# An antibody Fv against SarZ

The binder covers a mostly helical face of the bacterial transcriptional regulator SarZ, where small hydrophobic side chains and a short loop lie among arginines and lysines.

Target sequence: MSKVKNPTDEVLLLKNQICFSLYSSMHRLMKIYRPLLAAVGLTYPQYIVMLVLWEEEESTVSGLGDRLQLDSGTLTPLLKRLEQGGLIQRKRNPDDERVVIVSLTKNGKQLREKAKSIPEQIFCLSGIEEKQAIQLKEILDHFAST

Starting Fv: VH: QVQLVQSGAEVKKPGASVKVSCKASGYTLTDDYLHWVRQAPGQGLEYMGWIYFEDGDTNYAQKFQGRVTMTRDTSISTVYMEVRRLRSDDTAVYYCATLGPQLNVWGQGTLVTVSS VL: DIVMTQSPSSLSASVGDRVTITCRASQNINHGLHWYQHEPGKAPKLLIYAADLLGGGVTSRFSGSGSGTDFTLTISTLQPEDFATYYCLQSKSEAFTFGGGTKVDIK

A model of the two together, with the target as the first chain:
């Protein structure tokens, strides 16, 4: 390589691509989640739905879509599976039958206790120090802001 | 309605290979395992392994390591399971299944008979 | 692989009996254990997941208990439709394993 013909185009080197680091880190996180979630019988998309419901106990389908940034085509099959597994129930709003209310069942509430160690295990397996994790979250939240 | 439809029964000689297909319908295979389980005559269910449909990642039970290969074709929502170097004790009904508490769907089974 | 030892391998019981089936894991699996019912000619049906949670639409005659290495499936009052083979499945590890099965026969 000559200095003139191929100057170091550092902006195009894969090792300098922050977006690739984020992309690959997300894939690694999903692989770390899989065995932990399999132990409680959840997929990752099901798990994040349950996270919202463990906070709120009850939501609407549109509210879940907003919180999770998921469209109805993705969300509706997830909710159907969770209902078939007995973790949630879906009921129409008596004041507006087009609004579907999603709530936890007894099993759904009980599953929270079995899943409560998962976030800590993910954190430990990541190898990220707490201070680093807080800084990373701030950076990612700023990047995601509109 | 979710269905897993498998390829038909096969008869093989010892030393041959068999490849069984499993096609999903009414279900988008993403973020989930597809498992393979077999049952030999008079025996219990035996776990063989899984393929993760999204990325093609696989895990094989120790007994089958080195003889089993699982692949997928995302364009037709189909998974394949191949067993090489068949022995007579590989005679069984082979099932694909989701196995999850939120979705428990099994294929109809594929009888593979290995006889000389 | 995590070895699941299921006992008994078979039992005979009458309608109305209380039936207890056990499953022991070779290492701690926390609550990552599930119970399936398999009737010949039908697909296996999930009964209990995460050790003690009743599957959707499953009769409350079935219950599960245990954590760690020792797990139990109980059928409180055996019914004619409960004569089947029962399997435990561990999912704590991505190397999933079944127990050997327990066949419940009519006496």

All structures and outcomes here are computed, with no assay behind them. Binder residues are marked HC (heavy chain) or LC (light chain) and numbered sequentially along each chain; unmarked residues belong to the target. Each round is compared with the template, the best design so far.

## Round 1

HC Asp32 to Ser, LC Ser91 to Asp and LC Glu94 to Gln give a much poorer predicted binder. In CDR-L3, LC Gln94 still rests on Pro35 but lacks the charge for the salt bridge to Arg34. LC Asp91 loses the serine's hydrogen bond to the Ala38 backbone, and HC Ser32 gives up a faint contact with Thr43. The lost polar bonds may explain the drop.

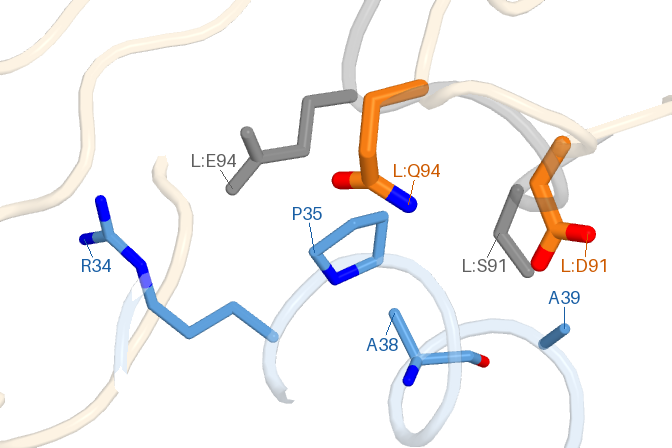
LC Ser91 to Asp and Glu94 to Gln near Arg34, Pro35, Ala38 and Ala39, with old side chains gray, new ones orange and target residues blue. Throughout, dashed lines are the polar contacts of just the one model drawn; the text goes by what most predictions agree on, which may be fewer bonds.

## Round 2

With LC Asp52 to Ser, Leu53 to Tyr and Gly56 to Lys, the design ranks far lower and cannot be placed reliably. In the template's CDR-L2, LC Asp52 pairs with Lys114, while LC Leu53 lies against Asn107, Gln110, Leu111 and Lys114. Losing that charge while enlarging its neighbor could disrupt the patch.

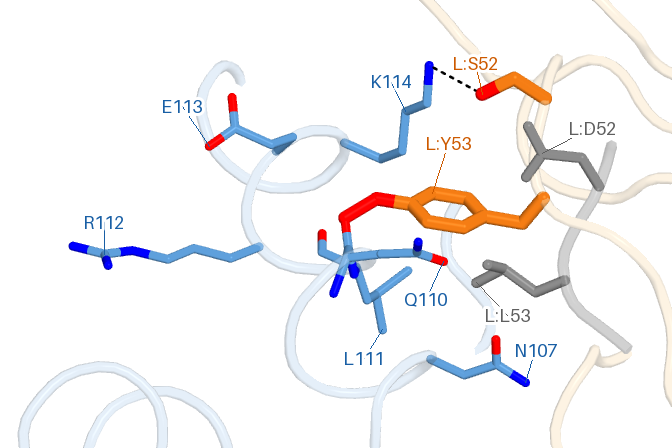
LC Leu53 to Tyr and Asp52 to Ser beside Asn107, Gln110, Leu111 and Lys114.

## Round 3

HC Asp32 to Asn, LC Gly32 to Lys and LC Lys92 to Leu sharply reduce predicted binding, leaving the pose uncertain. The original residues only graze Thr43, Ala39 and Pro35, so their contacts do not explain the decline.

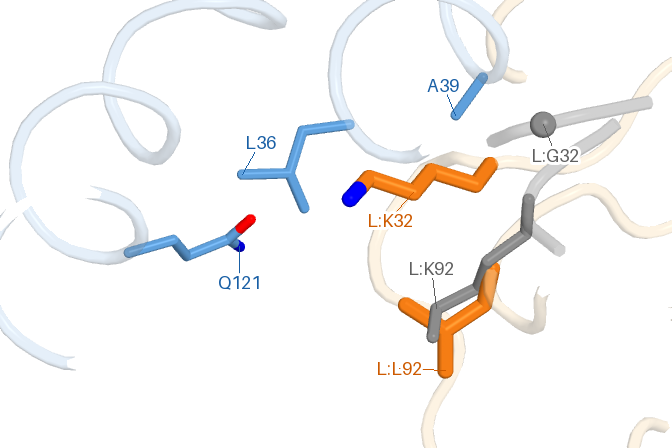
LC Gly32 to Lys and Lys92 to Leu near Leu36, Ala39 and Gln121.

## Round 4

HC Leu103 to Val, LC Leu53 to Tyr and LC Gly56 to Ala are predicted to bind much worse, with no dependable pose. Valine shortens a CDR-H3 side chain that leans on Arg81. LC Tyr53 recurs from round 2 and may fit poorly against Leu111, though neither round isolates it.

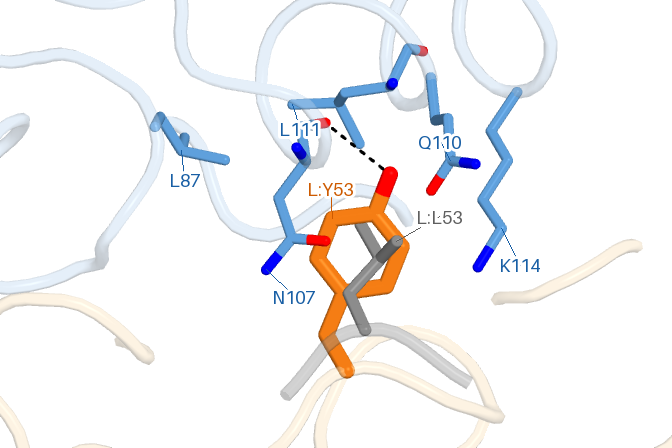
LC Leu53 to Tyr among Leu87, Asn107, Gln110, Leu111 and Lys114.

## Round 5

After LC His31 to Lys, Gly55 to Ala, Ala95 to Ser and Phe96 to Tyr, the design ranks far lower and its placement is unresolved. Of these positions, only LC His31 in CDR-L1 has a substantial contact, against Lys114. A lysine there could repel that target residue.

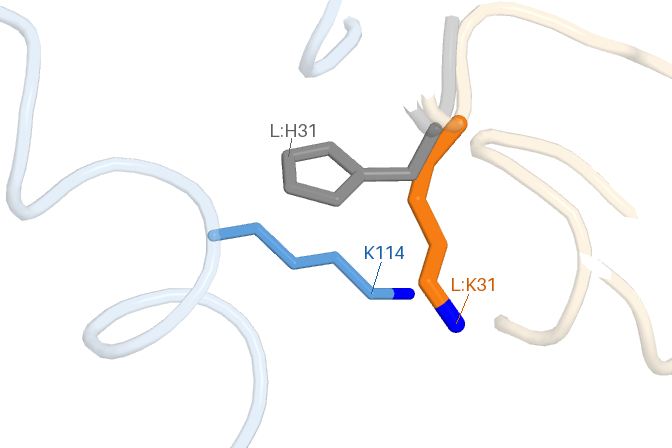
LC His31 to Lys next to Lys114.

## Round 6

HC Tyr27 to Arg, LC Glu94 to Leu and LC Phe96 to His yield a far poorer predicted binder without a trustworthy pose. HC Tyr27 in CDR-H1 lies against Arg81, so arginine could bring like charges together. LC Leu94 also cannot keep the salt bridge to Arg34.

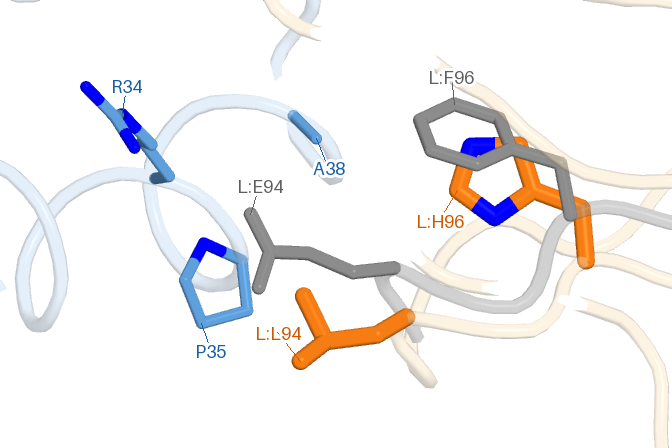
LC Glu94 to Leu and Phe96 to His near Arg34, Pro35 and Ala38.

## Round 7

The substitutions are HC Gly26 to Ser, HC Tyr52 to Asp, LC Gly32 to Leu and LC Phe96 to Met. Predicted binding is greatly reduced, and no convincing pose emerges. HC Tyr52 in CDR-H2 rests on Arg34, while the others make only glancing contacts. Aspartate complements the arginine's charge but probably cannot replace the ring's broad surface.

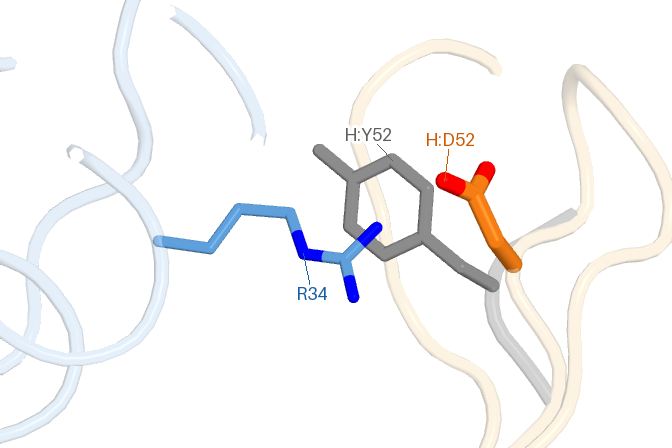
HC Tyr52 to Asp beside Arg34, with the variant overlaid on the template's pose.

## Round 8

With HC Tyr27 to Arg, HC Asp31 to Lys, HC Gln102 to Tyr and LC Glu94 to Arg, the design ranks far lower and has no reliable placement. HC Gln102 normally hydrogen-bonds to the Gly41 backbone amid Gln46, Arg81, Leu82 and Leu87, where a rigid ring may not fit. The other substitutions add positive charge near Arg81, Pro45 and Arg34, plausibly inviting repulsion.

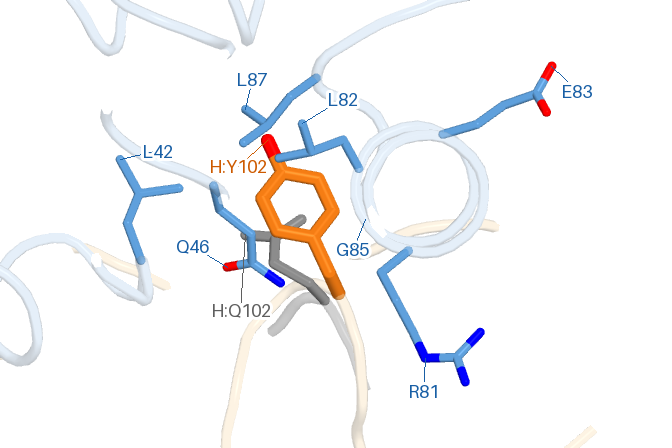
HC Gln102 to Tyr, overlaid on the template's pose, among Leu42, Gln46, Arg81, Leu82 and Gly85.

## Round 9

LC Asn30 to Lys, Gly32 to Leu and Phe96 to Trp are predicted to bind better, and this design becomes the template. LC Leu32 and LC Trp96 turn glancing contacts into packing against Ala39 and Ala38, while LC Lys30 just reaches Ser117. Alanines leave room for larger hydrophobic partners, which may explain the gain. LC Leu32 also appeared in round 7, however, so it is no guarantee.

The pose shifts too. HC Thr28 gains a backbone hydrogen bond to Arg81, HC Asp31 bonds to Thr43, and HC Asp32 forms a salt bridge with Arg81. LC Tyr49 loses its bond to the Gly85 backbone.

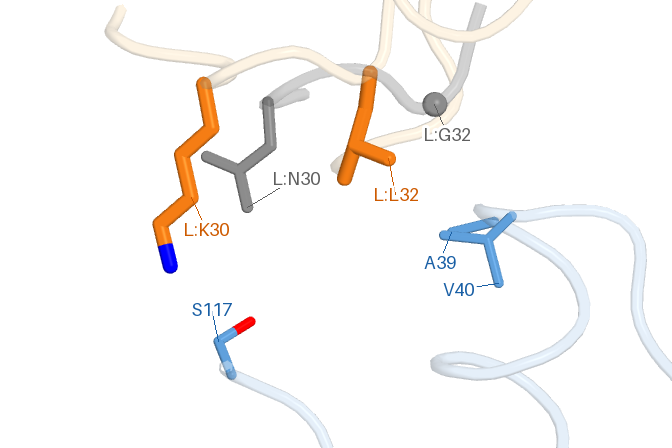
LC Gly32 to Leu and Asn30 to Lys near Ala39, Val40 and Ser117.

## Round 10

HC Gln102 to Val, with LC His31 to Asp, Leu53 to His and Trp96 to Met, makes a much poorer predicted binder whose pose is uncertain. Valine has no amide to bond with Gly41. The LC substitutions replace residues that lie against Lys114, Leu111 and Ala38, so several anchors may be disturbed at once.

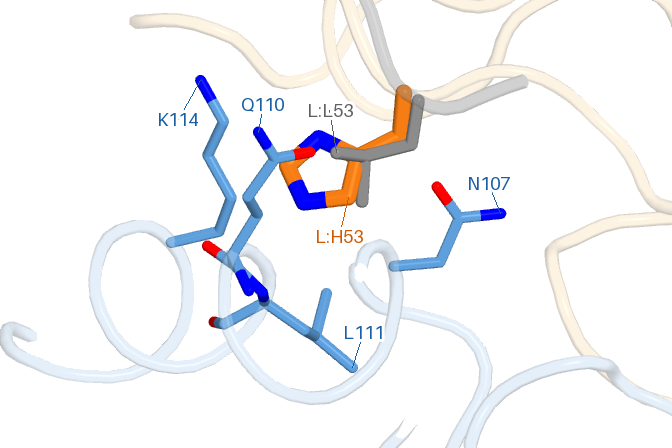
LC Leu53 to His beside Asn107, Gln110, Leu111 and Lys114.

## Round 11

HC Asp55 to Phe, HC Leu103 to Lys and LC Tyr49 to Leu reduce predicted binding. HC Phe55 trades a salt bridge with Arg34 for packing, and HC Asp57 loses its pairing with Lys31. HC Lys103 brings positive charge close to Arg81, while LC Leu49, in the framework, merely brushes Val40. Poorer charge matching is a likely cause.

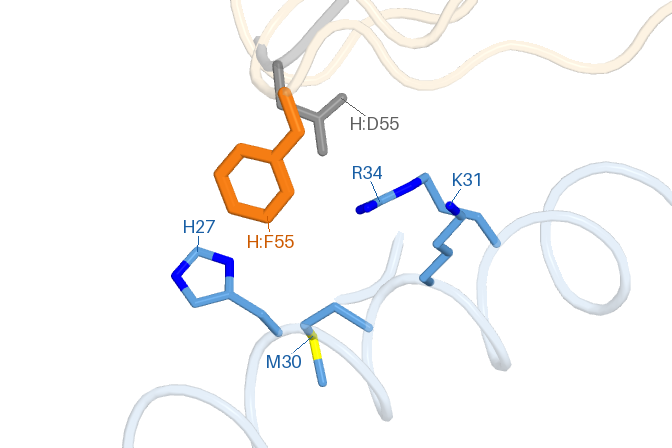
HC Asp55 to Phe near His27, Met30, Lys31 and Arg34.

## Round 12

With HC Tyr33 to Glu, HC Tyr52 to Gln, LC Tyr49 to Glu and LC Trp96 to Tyr, the design is predicted to bind far worse and cannot be positioned with confidence. HC Tyr33 normally bonds to the Arg34 and Leu42 backbones and covers Arg34, Ala38 and Thr43, with HC Tyr52 alongside. Flexible polar side chains probably cannot stand in for these rings.

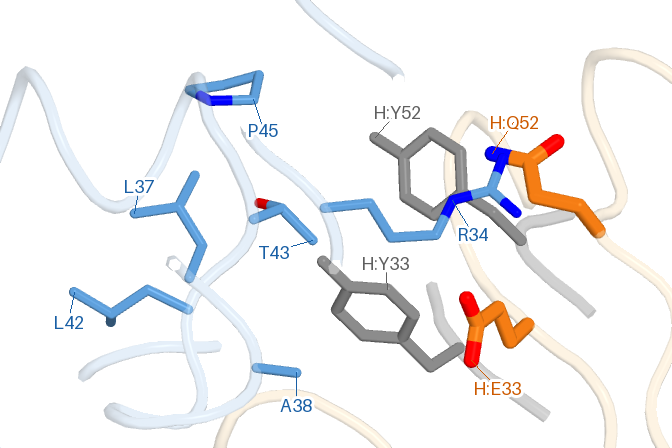
HC Tyr33 to Glu and Tyr52 to Gln around Arg34, Ala38, Leu42 and Thr43.

## Round 13

HC Thr28 to Ser, HC Tyr33 to Asn, HC Pro101 to Glu and LC Asp52 to Phe rank far lower, with the pose left in doubt. The variant gives up the HC Tyr33 ring, the proline that sits against Gly85 and the charge that pairs with Lys114. Any of these could account for the fall.

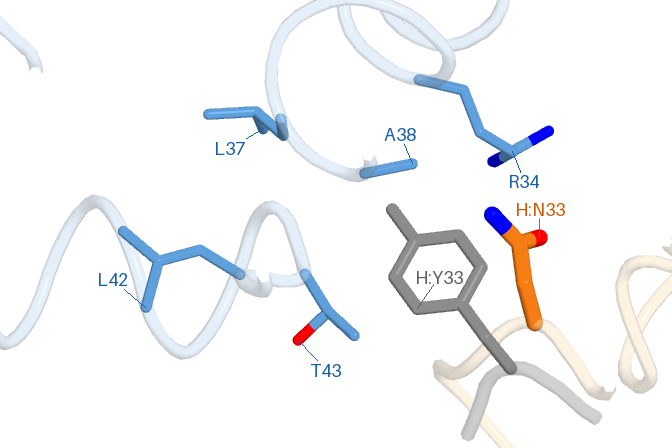
HC Tyr33 to Asn, overlaid on the template's pose, near Arg34, Ala38, Leu42 and Thr43.

## Round 14

HC Tyr27 to Asp, HC Tyr52 to Trp, HC Leu103 to Gln and LC Leu54 to Tyr give a poorer predicted binder. HC Asp27 gains a salt bridge to Arg81, and LC Tyr54 keeps the backbone bond to Asn107. However, HC Trp52, Tyr33 and Asp31 lose their hold on Thr43, and HC Gln103 gives up packing on Gln84. These losses appear to outweigh the new charge pair.

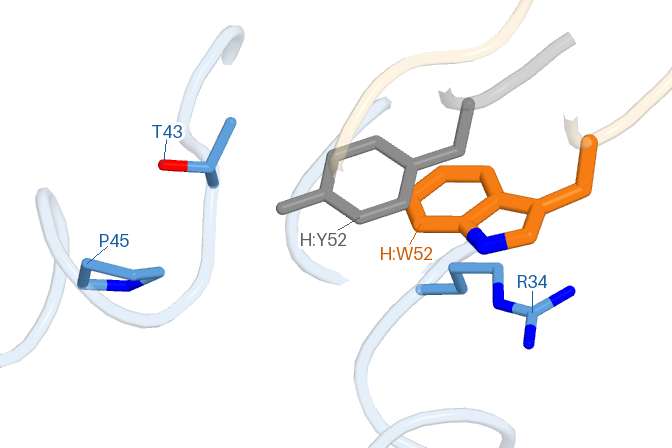
HC Tyr52 to Trp near Arg34, Thr43 and Pro45.

## Round 15

After LC Leu32 to Trp, Tyr49 to Phe, Leu53 to Ile and Ser91 to Asn, predicted binding is reduced. LC Trp32 and Phe49 both reach Val40, and LC Asn91 preserves a hydrogen bond to the Ala39 backbone. Yet LC Ile53 no longer packs against Leu111, and HC Asp31 loses its bond to Thr43. The added packing does not seem to compensate.

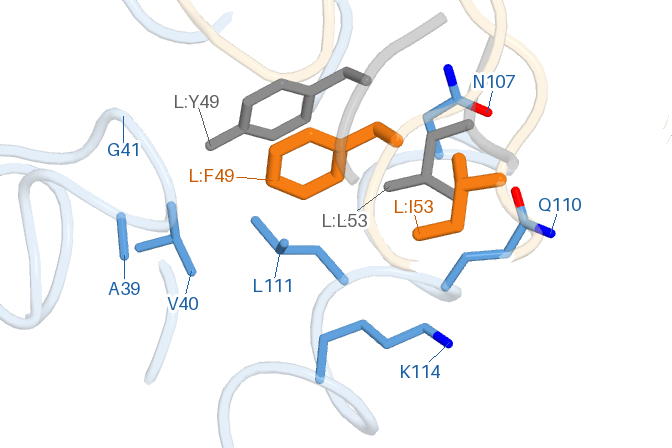
LC Leu53 to Ile and Tyr49 to Phe near Val40, Gln110, Leu111 and Lys114.

## Round 16

HC Asp32 to Ser, HC Leu103 to Gly, LC Lys92 to Asn and LC Glu94 to Ser improve predicted binding and are carried forward. The HC substitutions surrender a salt bridge to Arg81 and packing on Gln84, while neither LC position holds a steady contact before or after. Nearby, HC Asp31 gains a backbone hydrogen bond to Arg81 and HC Gln102 bonds to Gln46, although HC Tyr33 loses its bond to Arg34.

Smaller side chains may let the HC loops settle differently, but no single substitution can be credited. Context seems to matter: HC Ser32 also appeared in round 1, when LC Glu94 still had a salt bridge to lose.

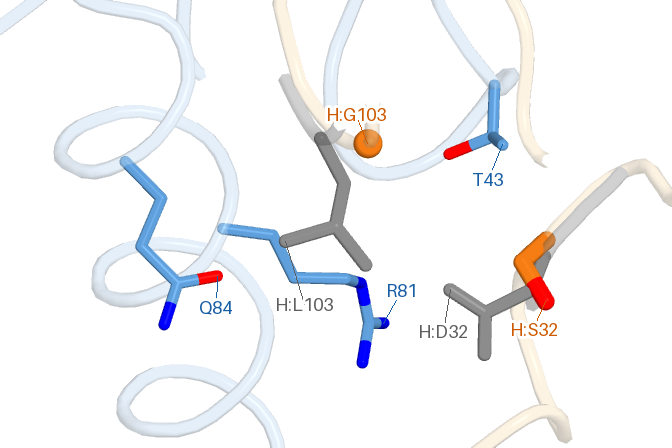
HC Asp32 to Ser and Leu103 to Gly near Thr43, Arg81 and Gln84.

## The resulting design

The best design combines the substitutions of rounds 9 and 16. It ranks higher than the start, and its interface is modelled with confidence.

Final Fv: VH: QVQLVQSGAEVKKPGASVKVSCKASGYTLTDSYLHWVRQAPGQGLEYMGWIYFEDGDTNYAQKFQGRVTMTRDTSISTVYMEVRRLRSDDTAVYYCATLGPQGNVWGQGTLVTVSS VL: DIVMTQSPSSLSASVGDRVTITCRASQNIKHLLHWYQHEPGKAPKLLIYAADLLGGGVTSRFSGSGSGTDFTLTISTLQPEDFATYYCLQSNSSAWTFGGGTKVDIK

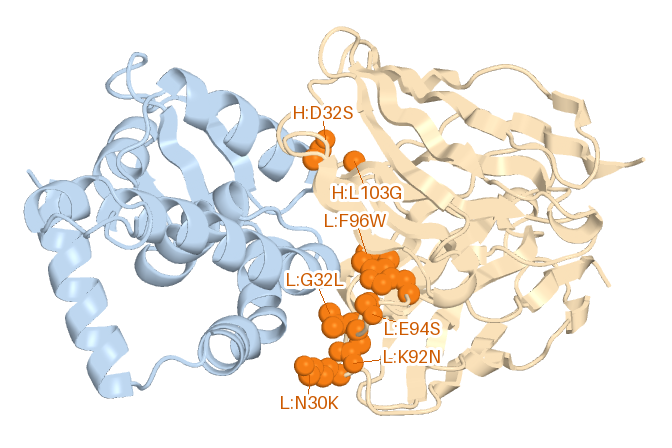
The final complex, with the target pale blue, the binder pale orange and side chains that differ from the start as orange spheres.

## What this target wants

The predictions favor acidic partners for the target's basic residues: HC Asp55 and Asp57 at Arg34, HC Asp31 at Arg81 and LC Asp52 at Lys114. They favor aromatic rings at HC Tyr27 against Arg81, and at HC Tyr33, Trp50 and Tyr52 over Arg34, Ala38 and Thr43. Ala38 and Ala39 suit hydrophobic cover from LC Trp96 and Leu32, with LC Ser91 bonding to the backbone. The best designs also keep the HC Gln102 amide at Gly41, LC His31 against Lys114 and LC Leu53 against Leu111, and they tolerate small residues at HC 32 and 103.

The predictions disfavor positive charge facing Arg34, Arg81 or Lys114, loss of the HC tyrosine rings, and extra bulk or salt bridges that come at the expense of contacts with Thr43. Because substitutions were always tested in groups, these preferences remain inferences.